User: What surface does this 68-residue minibinder cover on its target, an ABC transporter related protein?

Target, possibly one domain of the protein: MLLVTEDICVRRGEALIGLPDLHLGTGETLALTGPSGAGKTSLLLCLAGLVAPVNGTVRLEDRHVWPGHDIDRARLRGRRIGFVFADYRLIDSLSVMDNLQMARASAHLPLDFARAHHLLERLDITALKDRRADRLSQGQAQRVALARAVMNAPALILADEPSAALDEVNAEALLSLMLDLVQDEGTALIVATHDARVKARLGSAVEVVTGARA

Starting binder: SEKDHKIAKKIFYEVVKEVSKNSPNAKEVLEKAKKLIKKYRSKIEDLELVIKNLKKMLEEFKKYFFSV

Structure prediction before any mutation:
Amino acid sequence: MLLVTEDICVRRGEALIGLPDLHLGTGETLALTGPSGAGKTSLLLCLAGLVAPVNGTVRLEDRHVWPGHDIDRARLRGRRIGFVFADYRLIDSLSVMDNLQMARASAHLPLDFARAHHLLERLDITALKDRRADRLSQGQAQRVALARAVMNAPALILADEPSAALDEVNAEALLSLMLDLVQDEGTALIVATHDARVKARLGSAVEVVTGARA
Amino acid sequence: SEKDHKIAKKIFYEVVKEVSKNSPNAKEVLEKAKKLIKKYRSKIEDLELVIKNLKKMLEEFKKYFFSV
């Protein structure tokens, strides 16, 4: 199994948010469902090694994300996990190309212009490579964020409501591009979503457990 | 200037490489940024512009890596 979780809960304010135990294989896709504000983001950040759980374990490729030493977790995250935020979190003052290469730099990998060009072509945004990130449309920004998430050929992509800020046409286009890309790369994908149409495009689904106990 | 922007970007990349190794505190990030500014000081024409651009890039990067 690529991703295995056991007894995961995270704290969000005074609430405990639980994740049903996951056994996700290479290249498999999964919807993490629940209403807005139910804690889906916190659970994804936990799987990415950015938020510590109250209890439980997360293993990726038989390595511990939680528990574990901070340096080992950061190294695993940088190389093996890509994250797509709903609000893109691009570095506004940098170009599209710079944003993609930042994923390489933060993982201590050599810059890779051939891969960046390939991804920009796959996402139909090659013309934007030198544009500043703050000059992009919402749809373009989210495509750049997806390219950044895939730059290091990760084993797992975690996407947090990746189309929520997009109109329906752009949302469908992004989802199709994301699914095609992870299929071609053999990348596992978890999408946090409240949209039944998005859920229907994924291989399986689990629902956030609110009011969980440690 | 364009030179100053390129220098700020170069310093940013060097800081990113350091902070991605572990979970350094804000003081360590600041100290490394200060050291790198000193290293490139003779090539910087507008120090305030370099500091402004670097702070903005680091704050945006923090949202990507440290936002919870």

Advisor: It covers a target loop carrying R89, I91, D92 and L94 and the following helix, including D98, M102, A105 and S106. The binder meets this mixed polar and nonpolar surface mainly with its first and third helices. All structures and effects on binding here are a model's predictions, plausible but unmeasured.

User: What does K63->V do in the opening round?

Advisor: Binder K63, in helix 3, hydrogen-bonds through its backbone to target R89. Predicted binding is essentially unchanged, so the starting design remains the running best. Valine rests against R89, suggesting that the lysine side chain is dispensable.

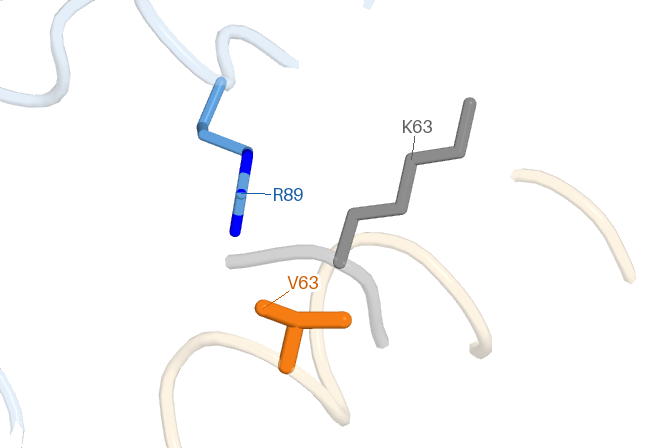
K63->V beside target R89, with the old side chain gray, the new one orange and target residues blue. Dashes in these pictures mark polar contacts in a single prediction; the description keeps to bonds found in a majority of the models.

User: And Y64->F?

Advisor: Binder Y64, in helix 3, lies against target F85 and R148. Predicted binding stays about level, and the change is not kept. Phenylalanine retains the R148 contact without F85, so the hydroxyl seems to add little.

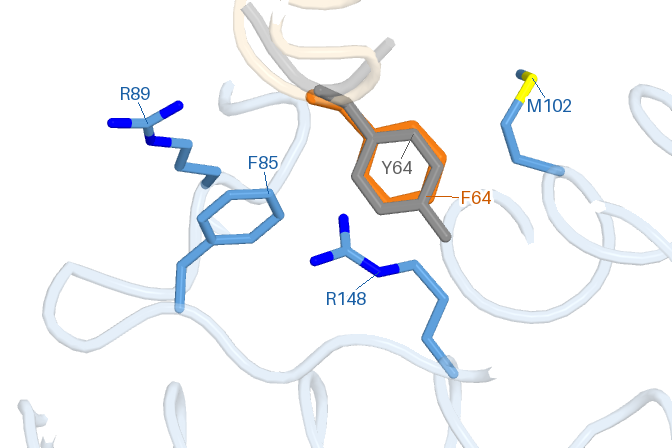
Y64->F with target F85, R89, M102 and R148.

User: What about F61->Q?

Advisor: Binder F61, also in helix 3, touches target M102. The change is predicted to impair binding and is dropped. No reliable bound arrangement emerges, but a polar amide is probably a poorer partner for methionine than an aromatic ring.

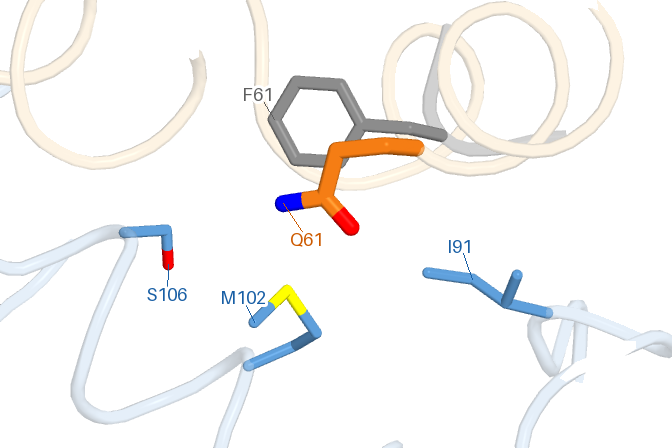
F61->Q with target I91, M102 and S106.

User: How does S23->N fare?

Advisor: Binder S23 sits in a loop and only grazes target D70. Predicted binding is about the same, so serine stays. Asparagine also just brushes D70, suggesting a peripheral position.

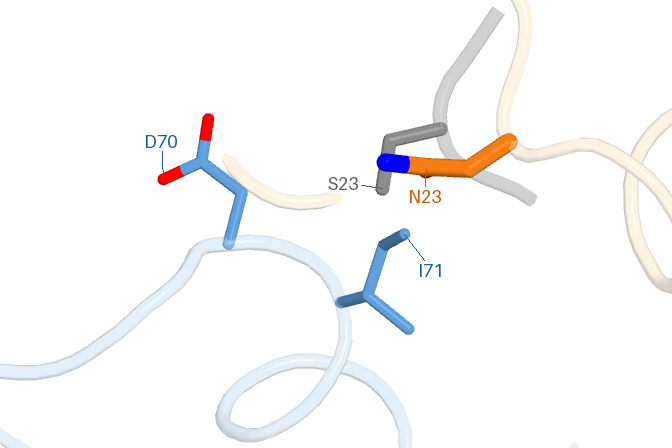
S23->N near target D70 and I71, with the old binder laid onto the new pose.

User: What happens with F12->Y?

Advisor: Binder F12, in helix 1, nestles against target I91, L94 and M102. Predicted binding is reduced, and phenylalanine stays. The variant's placement is uncertain, though its hydroxyl may be costly to bury among nonpolar side chains.

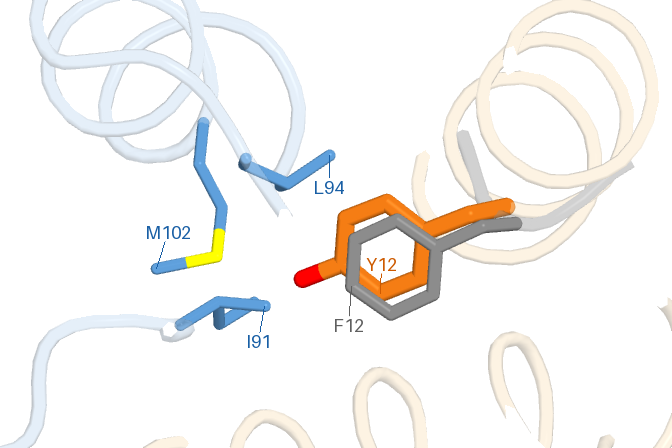
F12->Y with target I91, L94 and M102.

User: And Y64->D?

Advisor: This replaces the binder ring that meets target F85 and R148. It is predicted to impair binding and is set aside. The new contacts cannot be assigned with confidence. Since phenylalanine is tolerated, the ring probably offers more than a negative charge near the arginine does.

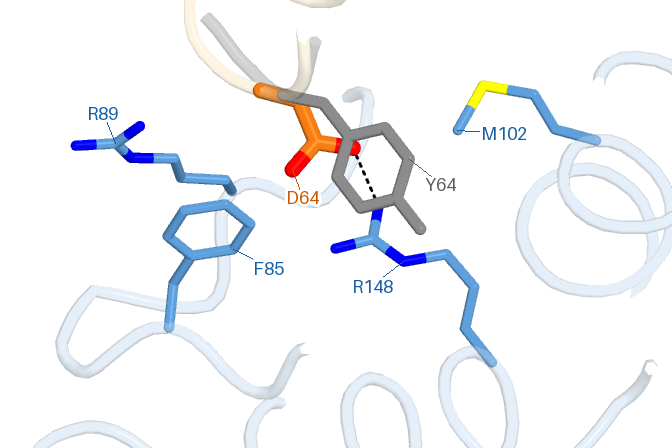
Y64->D with target F85, R89, M102 and R148.

User: What does E60->K do?

Advisor: Binder E60, in helix 3, touches target I91 and hydrogen-bonds to the backbone of D92, close to that residue's own negative charge. Predicted binding is reduced, so glutamate remains. The variant has no dependable pose. Lysine would remove the charge repulsion, but its side chain cannot accept a hydrogen bond, which may matter more.

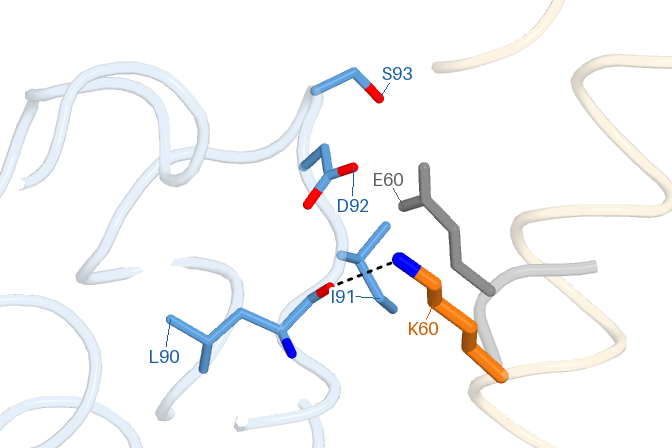
E60->K with target L90, I91, D92 and S93.

User: What about Y13->F?

Advisor: Binder Y13, in helix 1, hydrogen-bonds to the backbone of target D98 and leans on M102 and A105. The change is predicted to improve binding greatly, making this the running best. Phenylalanine gives up the hydrogen bond but lies along D98, Q101, M102 and A105. Without a hydroxyl to accommodate, the ring may settle more fully against the target helix.

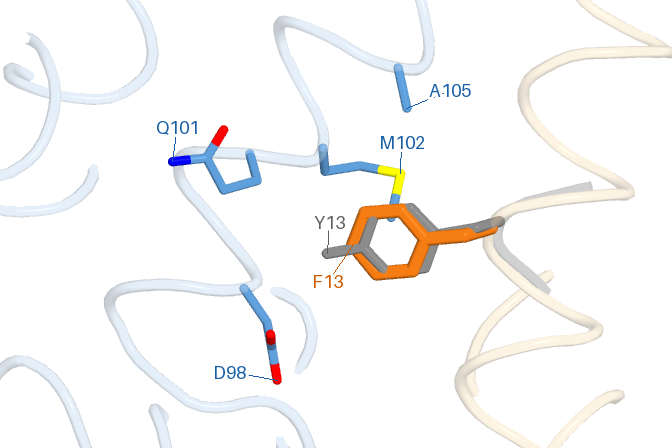
Y13->F with target D98, Q101, M102 and A105.

User: How does the round with S20->G go?

Advisor: In the running best, binder S20 of helix 1 contacts target S106 and H108 and hydrogen-bonds to the S106 backbone. Predicted binding is improved, and G20 is carried forward with F13. Glycine only skims A105, S106, A107 and H108, so the contacts do not explain the gain. Removing the side chain might let the helices sit together more comfortably.

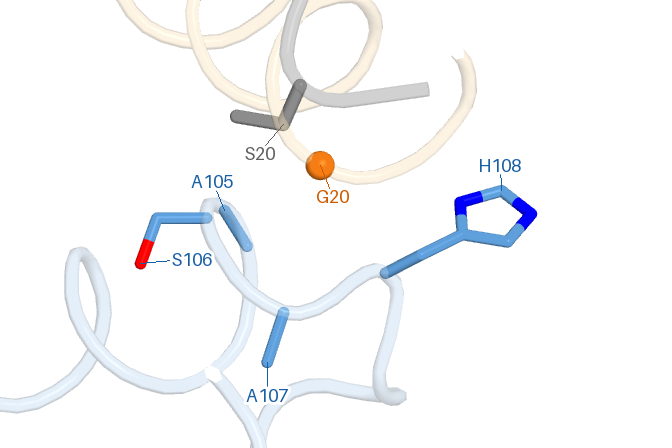
S20->G with target A105, S106, A107 and H108.

User: And K17->E?

Advisor: Binder K17, in helix 1, now has only faint contact with target A105 and H108. The change is predicted to improve binding, so E17 joins F13 and G20 in the running best. Glutamate touches the same residues just as lightly. A longer-range electrostatic effect is possible, but no direct contact accounts for the result.

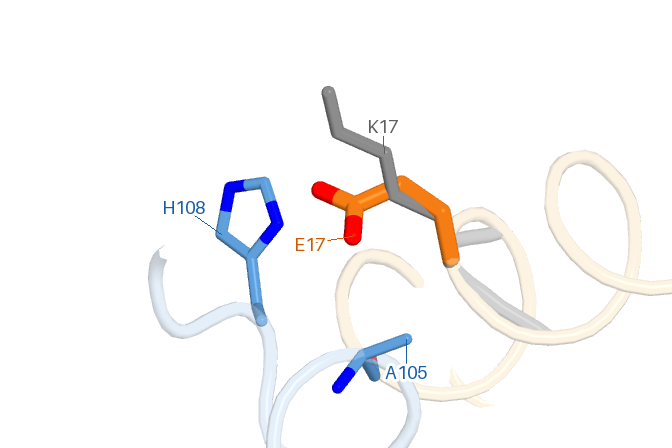
K17->E with target A105 and H108.

User: What happens with F13->Q?

Advisor: Binder F13 covers target D98, Q101, M102 and A105. Predicted binding is sharply reduced, and F13 stays. Glutamine scarcely reaches D98 and M102. Elsewhere, binder F61 shifts from target M102 to I91, binder Y64 trades M102 for a hydrogen bond to the target F83 backbone, binder V16 picks up M102, and binder S67 loses its hydrogen bond to target R89. The ring therefore seems to help seat the whole interface.

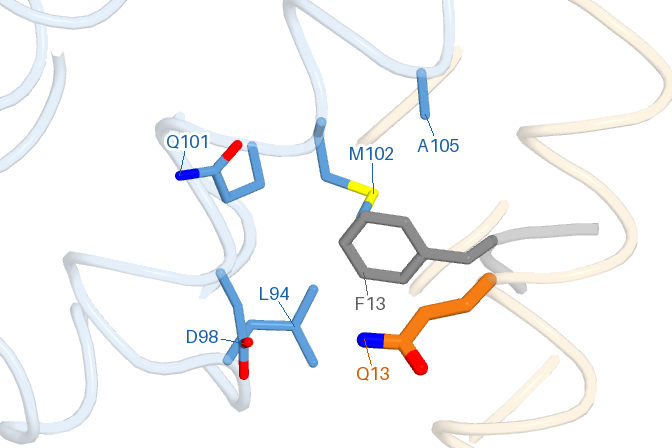
F13->Q with target L94, D98, Q101, M102 and A105.

User: What does E17->H do?

Advisor: Binder E17 lightly brushes target A105 and H108. Predicted binding is effectively unchanged, so the running best keeps glutamate. Histidine rests against H108 and hydrogen-bonds to it, without a net benefit. Since both residues do similarly well, the earlier gain may come from removing lysine.

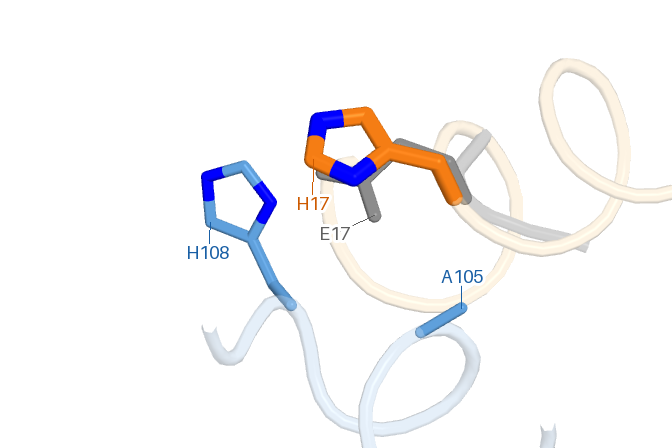
E17->H with target A105 and H108.

User: And E60->V?

Advisor: Binder E60 now lies against target I91 and D92, still hydrogen-bonded to the D92 backbone. The change is predicted to impair binding and is discarded. Valine contacts R89 and I91, and the backbone of binder F65 gains a hydrogen bond to target R77. However, the bond to the D92 backbone disappears, as do binder K56's salt bridge to D92 and binder S67's bond to R89. Together with the lysine result, this suggests that glutamate supports a polar network along the target loop.

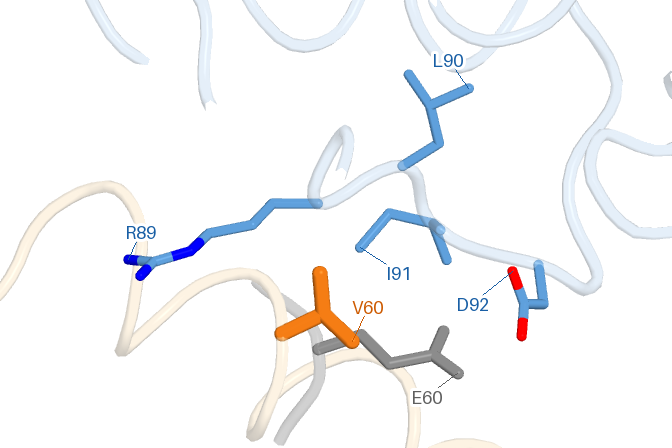
E60->V with target R89, L90, I91 and D92.

User: How does V16->Y fare?

Advisor: Binder V16, in helix 1, sits against target A105 and S106. Predicted binding is greatly reduced, so valine is retained. The variant cannot be placed reliably, perhaps because tyrosine is too bulky for the space between the helices.

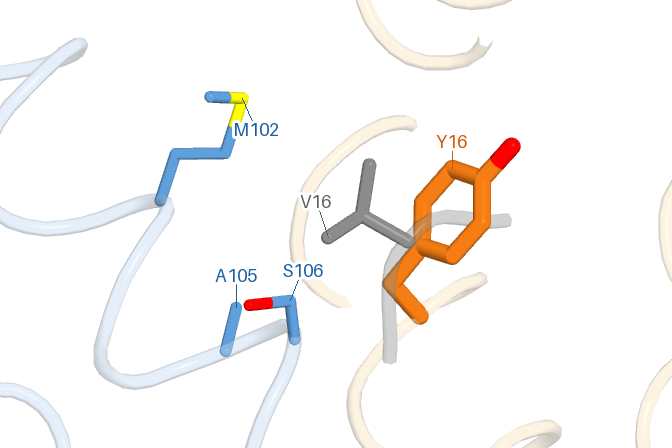
V16->Y with target M102, A105 and S106.

User: What about M57->I?

Advisor: Binder M57, in helix 3, spans target I91 and L94. The change is predicted to impair binding severely and is not kept. Isoleucine reaches only L94. Target D92 also loses its salt bridge with binder K56 and its packing with binder E60, while binder S67 no longer bonds to target R89. A shorter, branched side chain probably cannot match methionine's flexible reach, unsettling the neighboring contacts.

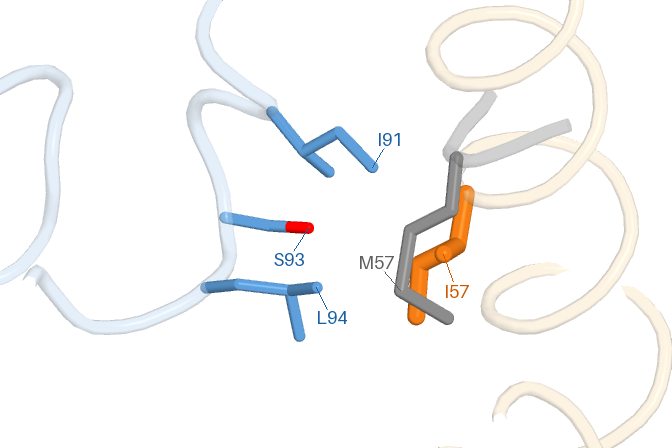
M57->I with target I91, S93 and L94.

User: Which design is best overall?

Advisor: The one carrying Y13->F, S20->G and K17->E. Its predicted binding is greatly improved over the start, and its interface is modelled with confidence.

Final binder: SEKDHKIAKKIFFEVVEEVGKNSPNAKEVLEKAKKLIKKYRSKIEDLELVIKNLKKMLEEFKKYFFSV

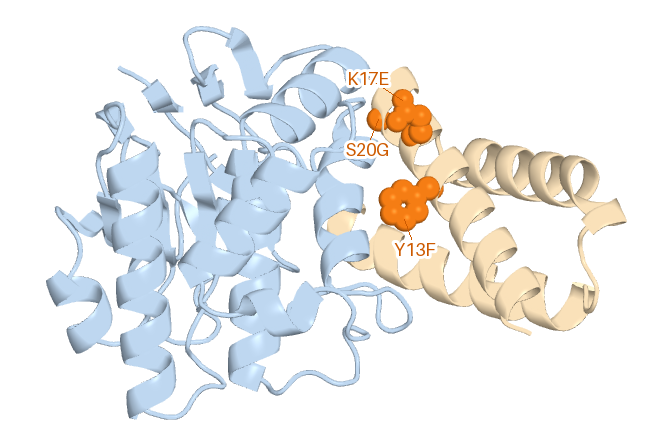
The whole final complex, with the target pale blue, the binder pale orange and the side chains that differ from the start as orange spheres.

User: What does this target want from a binder?

Advisor: The predictions favor a closely fitted nonpolar core over target I91, L94, M102 and A105, built from phenylalanines at binder positions 12, 13 and 61 and a flexible methionine at 57. Near target S106, they favor small binder residues, valine at 16 and glycine at 20. Binder position 64 appears to need a ring, either tyrosine or phenylalanine, and 60 does best with glutamate bonded to the target D92 backbone. At the binder's edges, glutamate or histidine suits 17, while 23 and 63 tolerate the changes tried.

The predictions argue against hydroxyls on the binder rings at 12 and 13, glutamine at 13 or 61, aspartate at 64, bulk at 16, isoleucine at 57, lysine at 17, and lysine or valine at 60.